Nanobody variants against a PemK-like, MazF-like toxin

The target is the PemK-like, MazF-like toxin of a type II toxin-antitoxin system: MAQRIVRRGSIVLVRYPFTDLSNTKVRPAVVLTPDHLIRRLDDVLCLFVSSSIPAELLPTDFILEPGNSSFPGAGLKYRSVFRTHKLALLDKSLVLRVLGELDRDLMNEIEERLQIVLGL

The starting nanobody, numbered sequentially rather than by an antibody scheme: QLQLQESGPGLVKPSETLSLTCTVSGGSVSDIDYSWGWIRQPPGKGLEWIGHIYYRVGTDYNPSLENRVTISVDTSKNQFSLKLSSVTAADTAVYYCARGDFLRDDEDGFDYRGQGTLVTVSS

The two are predicted to dock like this:
């Protein structure tokens, strides 16, 4: 199976642990775990990606527009929100495949907002 | 453009296996951006999700059906299929094949579906 290597900033498809008809069982997420820890740990810290844009945005939300020059590399198709409080620690077996990756500029946007949400 | 067409027997006897095929045109079952799945609507009831498959990745099944359901892909014919074993009258429904887009979570998870085919489970 030819899969791309999972690293910090990878946009991945993950299987969500809770399933019912009202929830999507497979969702996109960006990997936040540093590369050296990915190799050593059984899980990865992920931030979920959603195409459902909230009516009220928080200062900790980041919107990635399809017109952004870095959008094609992400492997997404729709205007997407990264709500930086939507974190999950997932077993690596729940990572199904890599869709793309965020470049440095996009990761900077997310990292700035993560600092706020984590009180750093 | 994209078209999904269900095919298979409209009548199945109790305890047997319901088997349906979905033929995809205007798209590819091996497209990694999509999932391919089945939903059904029993007479007078709402839609019930059965499951879906993501080519070379895996499957997800409705927990209430998962011990009886198999969804598979035939890339050479650009088709995917449903097998539902040990059917009863409760499995009588209109069955739809559908395409899912897991990058889009502002709908029920399917962005396209076929016209549907009635399957009746009867002696």

All structures and binding outcomes here are predictions, and none has been measured.

The first candidate carries the binder mutations F102->L and L103->F in CDR3. F102 rests on target L13 and V26, and L103 on target P28, L76, K77 and Y78. The predicted outcome for target engagement is an improvement, so this becomes the parent, the design that subsequent mutations build on. L102 keeps both contacts, while F103 trades target P28 for L99, and the salt bridge to target K77 passes from binder D101 to D33. The larger ring at 103 may fill its site better, though neither mutation is tested alone.

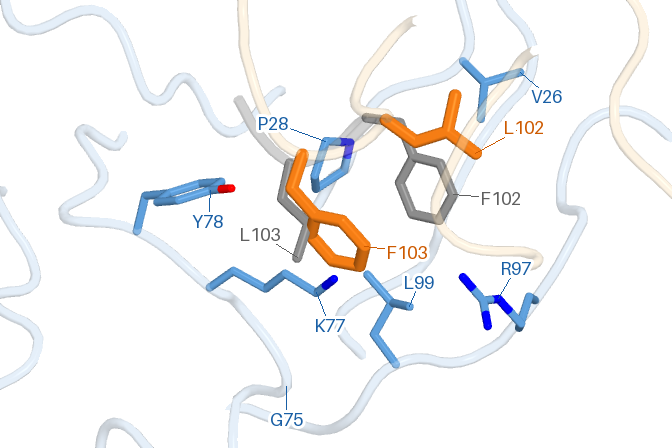
F102->L and L103->F near target V26, K77, Y78 and L99, with old side chains gray, new ones orange and target residues blue. These views use one predicted model apiece and draw its polar contacts as dashes; the discussion ignores those that don't recur across predictions.

The next candidate pairs Y54->F with D105->K. Binder Y54 lies against target V26, while D105 forms a salt bridge with target R27 and hydrogen bonds with the S50 to S52 loop. This variant is predicted to perform far worse than the parent. It has no reliable modeled placement, plausibly because lysine brings a positive charge up to target R27.

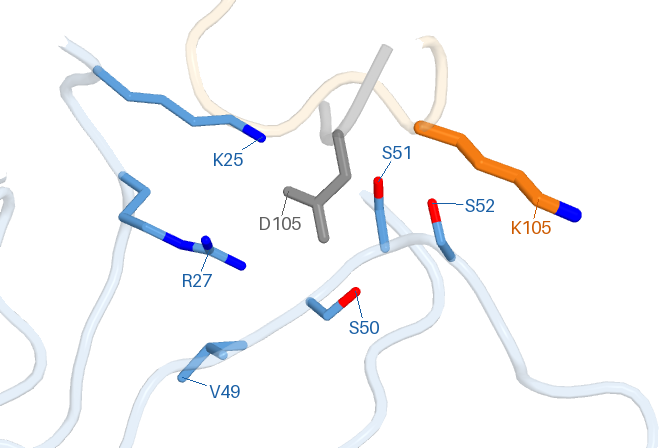
D105->K overlaid on the parent's pose, near target K25, R27 and S50 to S52.

D33->E, G58->W and D105->Q come together. Binder D33 pairs with target K77 and R97, G58 grazes target R15, and D105 holds target R27 and the serine loop. The modeled interaction loses much of the parent's strength. No dependable pose emerges. Longer side chains may misplace the polar groups, or tryptophan may crowd the space around the former glycine.

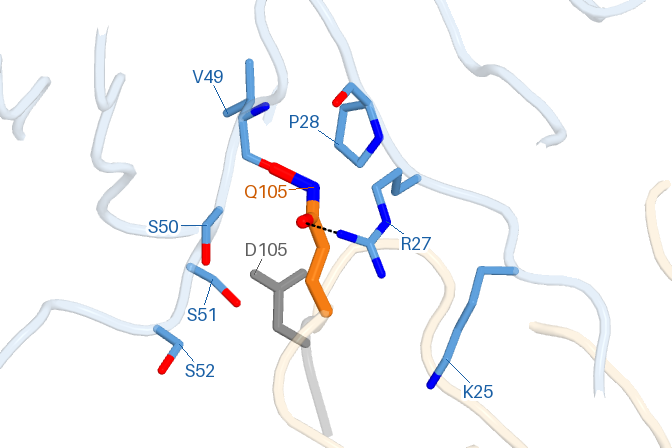
D105->Q beside target R27, P28 and S50 to S52.

Y54->T and D105->N again alter the binder's contacts with target V26 and with target R27 and the serines. Versus the parent, the variant is predicted to be about an equally good binder, and the parent stays. T54 has no steady contact, while N105 leans on target K25 and hydrogen bonds to the V26 backbone. New hydrogen bonds from binder F103, D106 and E107 to target S51, S50 and K25, respectively, may make up for the losses.

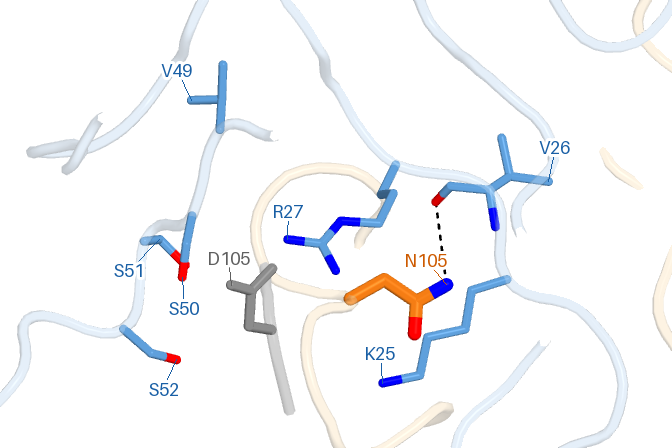
D105->N with target K25, V26, R27 and S50 to S52.

D33->F and Y54->K replace the binder's acid between target K77 and R97 and its ring on target V26. As modeled, the pair appears to impair binding severely. The complex is too uncertain to read, but losing the salt bridges and putting a charge against valine are both plausible costs.

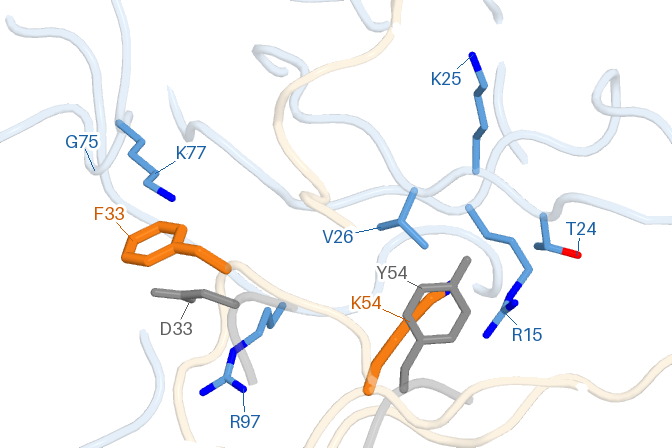
D33->F and Y54->K near target R15, V26, K77 and R97.

Y34->Q and L102->M change a binder tyrosine that only brushes target K77 and the leucine on target L13 and V26. This candidate is expected to bind much less tightly than the parent. Its position on the target is unresolved. Flexible methionine may fit the hydrophobic patch poorly, or Y34 may support the binder's own loops, but the contacts do not settle it.

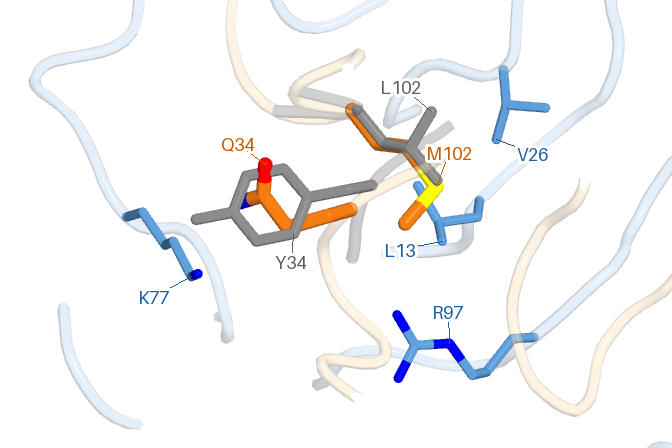
Y34->Q and L102->M with target L13, V26, K77 and R97.

Y54->L comes with L102->F, which restores the starting residue. Both old side chains touch target V26, and L102 also meets target L13. The computed outcome is a large improvement, and this candidate becomes the parent. Both positions keep their partners. Binder W49, D60 and D105 gain packing against target T24, R15 and S52, respectively, while V57 eases off target L96 and D105 loses its backbone hydrogen bond to target S52. Leucine and phenylalanine may fit together better around target V26.

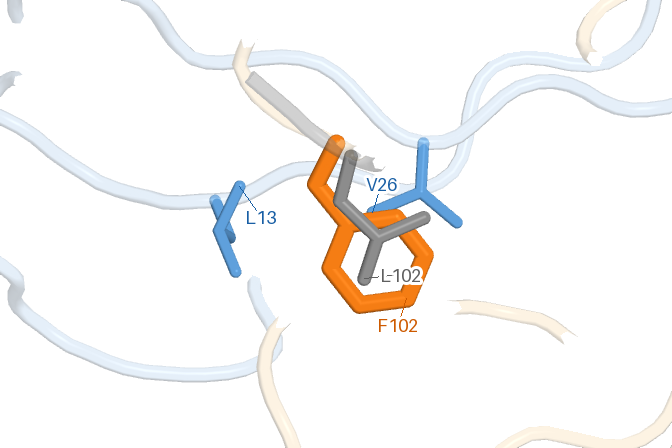
L102->F beside target L13 and V26.

V57->W and D60->S both lie in CDR2. Binder V57 skims target R15 and L96, while D60 touches target T24 and forms a salt bridge with R15. Against the target, the variant performs far worse than the parent in prediction. No convincing arrangement is found. Serine cannot replace the charge pairing, and tryptophan's bulk may add to the cost.

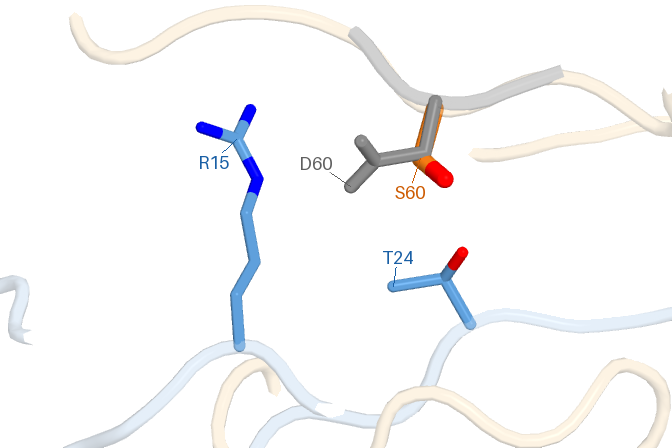
D60->S overlaid on the parent's pose, beside target R15 and T24.

D101->Y and G109->P alter CDR3, where D101 both packs and hydrogen bonds with target Y78 and G109 lightly meets target K25. The predicted interaction is much weaker than the parent's, with no trustworthy pose. Tyrosine may be too large at 101, or proline may forbid a backbone shape that glycine allows.

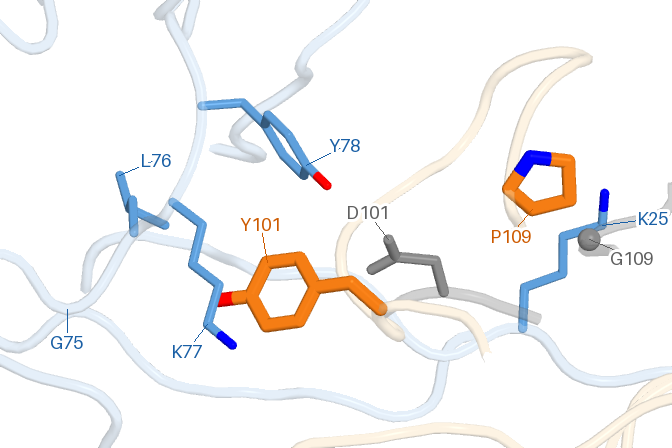
D101->Y and G109->P near target K25, K77 and Y78.

F102->P and D105->S replace the binder's ring on target L13 and V26 and its acid at the target's serine loop. Versus the parent, this is probably much the weaker binder, by prediction. Its contacts cannot be assigned reliably. Proline likely covers less of the patch and constrains CDR3, while serine gives up a charge.

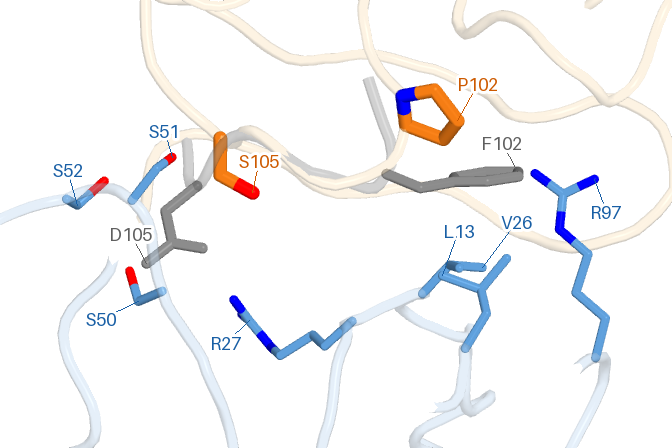
F102->P and D105->S with target L13, V26, R27 and S50 to S52.

L54->I and F102->I change the two binder residues that share target V26, with F102 also on target L13. In the model, the pair appears to impair binding. Both isoleucines keep the same partners, so the contacts alone do not explain the loss. Branching close to the backbone may make for a poorer fit.

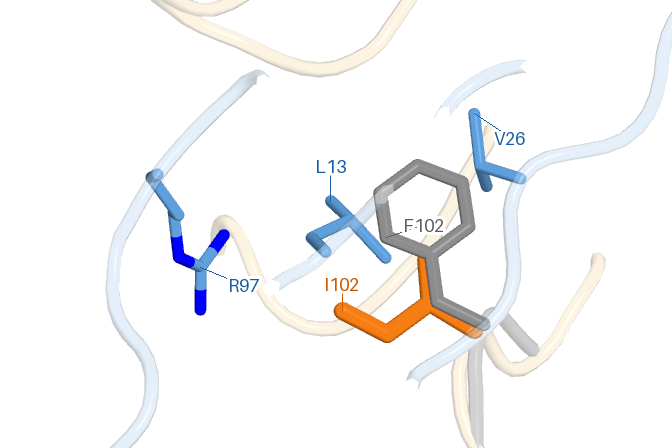
F102->I near target L13, V26 and R97.

F103->W and R104->I act around target Y78. Binder F103 sits against target L76, K77, Y78 and L99, and R104 lies along Y78 and hydrogen bonds to it. The variant may well bind far less tightly than the parent, according to the prediction. It has no settled placement. Tryptophan may overfill the site, and isoleucine has no side-chain hydrogen bond to offer.

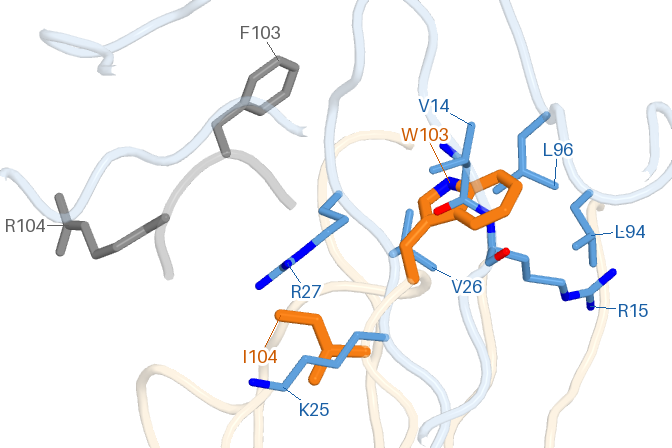
F103->W and R104->I overlaid on the parent's pose, with target R15, K25, V26, R27 and L96.

D33->Y and D106->Q replace two binder acids. D33 bridges target K77 and R97, while D106 hydrogen bonds to target K25 through its backbone. The predicted outcome for engagement is a loss. Q106 keeps that bond, and Y33 rests on target K77 and L99 and bonds to the G75 backbone. Despite some new contacts elsewhere, binder I32 and D105 lose hydrogen bonds to target R97 and S50, respectively. The added packing probably does not repay these and the two lost salt bridges.

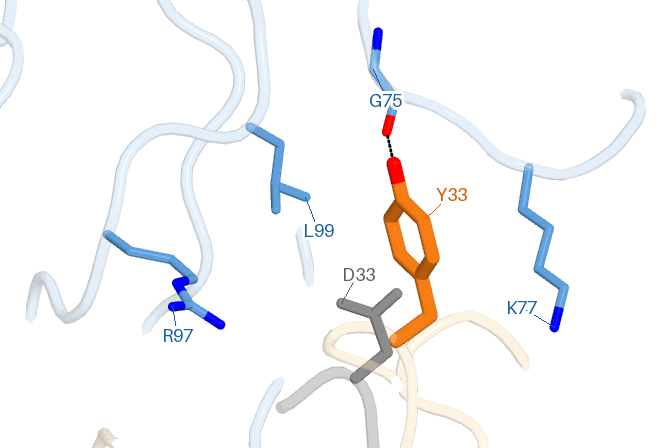
D33->Y among target G75, K77, R97 and L99.

V57->Y, D106->T and E107->W change the binder valine at the fringe of target R15 and L96 and two acids whose backbones bond to target K25. The variant is predicted to perform better than the parent and replaces it. Y57 lies on target L96, hydrogen bonds to R97 and makes a backbone hydrogen bond to R15. T106 keeps its bond, W107 only grazes target F18, N23 and K25, and binder D105 gains a salt bridge to K25. Tyrosine's reach and hydroxyl offer a likely explanation, although the three mutations are not separated.

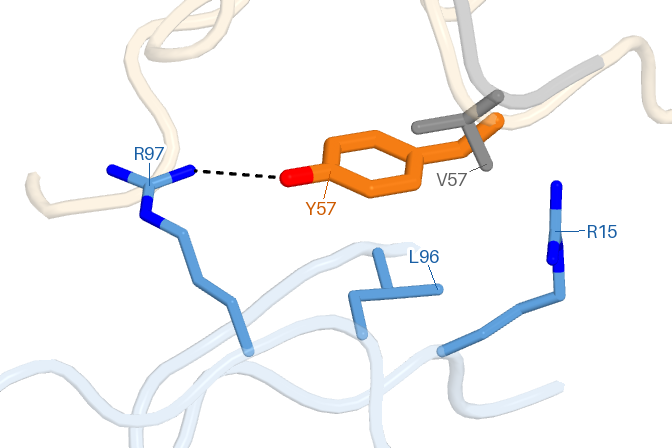
V57->Y beside target R15, L96 and R97.

Y57->K, D60->R and T106->E each change a charge. Binder Y57 engages target R15, L96 and R97, D60 pairs with target R15, and T106 bonds to target K25. The computed interaction loses a great deal of strength against the parent. No credible pose remains, perhaps because two new positive side chains face the target's arginines.

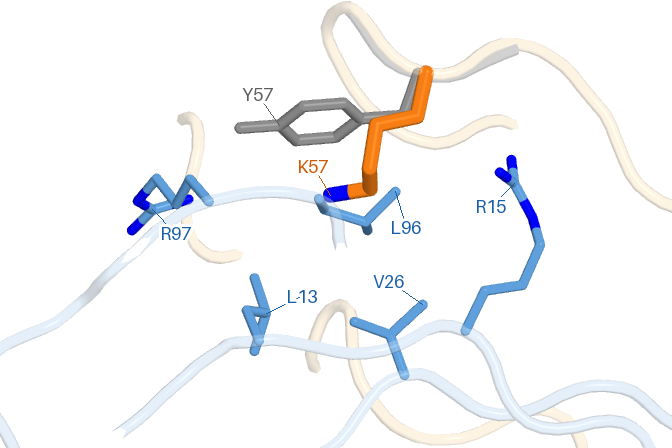
Y57->K overlaid on the parent's pose, near target R15, L96 and R97.

The best design of the series carries Y54->L, V57->Y, L103->F, D106->T and E107->W. Its interface is modeled with confidence, and it is predicted to bind far better than the start: QLQLQESGPGLVKPSETLSLTCTVSGGSVSDIDYSWGWIRQPPGKGLEWIGHILYRYGTDYNPSLENRVTISVDTSKNQFSLKLSSVTAADTAVYYCARGDFFRDTWDGFDYRGQGTLVTVSS

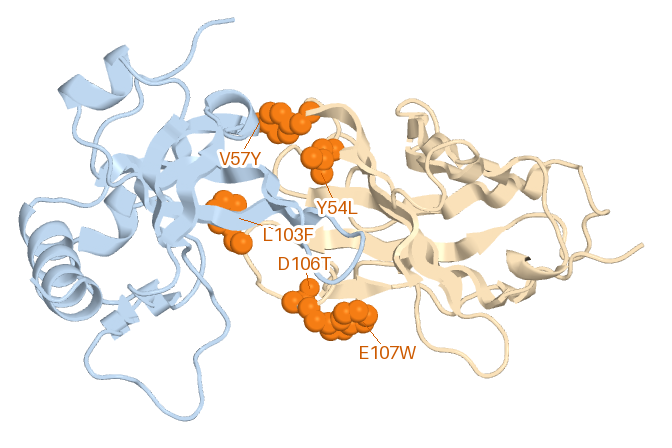
The final complex, with the target pale blue, the binder pale orange and side chains that differ from the start as orange spheres.

The predictions favor a binder with hydrophobic contacts surrounded by acids that meet the target's basic residues. The preferred combination puts binder L54 and F102 over target V26, with F102 reaching L13, and binder F103 against target P28, L76 to Y78 and L99. Aspartate suits binder position 33 for target K77 and R97, position 60 for target R15, and position 105 for target K25, R27 and the serine loop, although asparagine at 105 is tolerated alongside T54. Binder Y57 offers both a ring for target L96 and a hydrogen bond for R97, while D101 and R104 flank target Y78. Binder position 106 holds target K25 through its backbone, so its side chain seems less constrained.

The predictions argue against positive charge at binder positions 54, 57, 60 and 105, aromatic replacements for D33, proline at 102 or 109, paired isoleucines at 54 and 102, and W103 together with I104. Every candidate combines mutations, so these preferences are firmer for the combinations than for any single residue.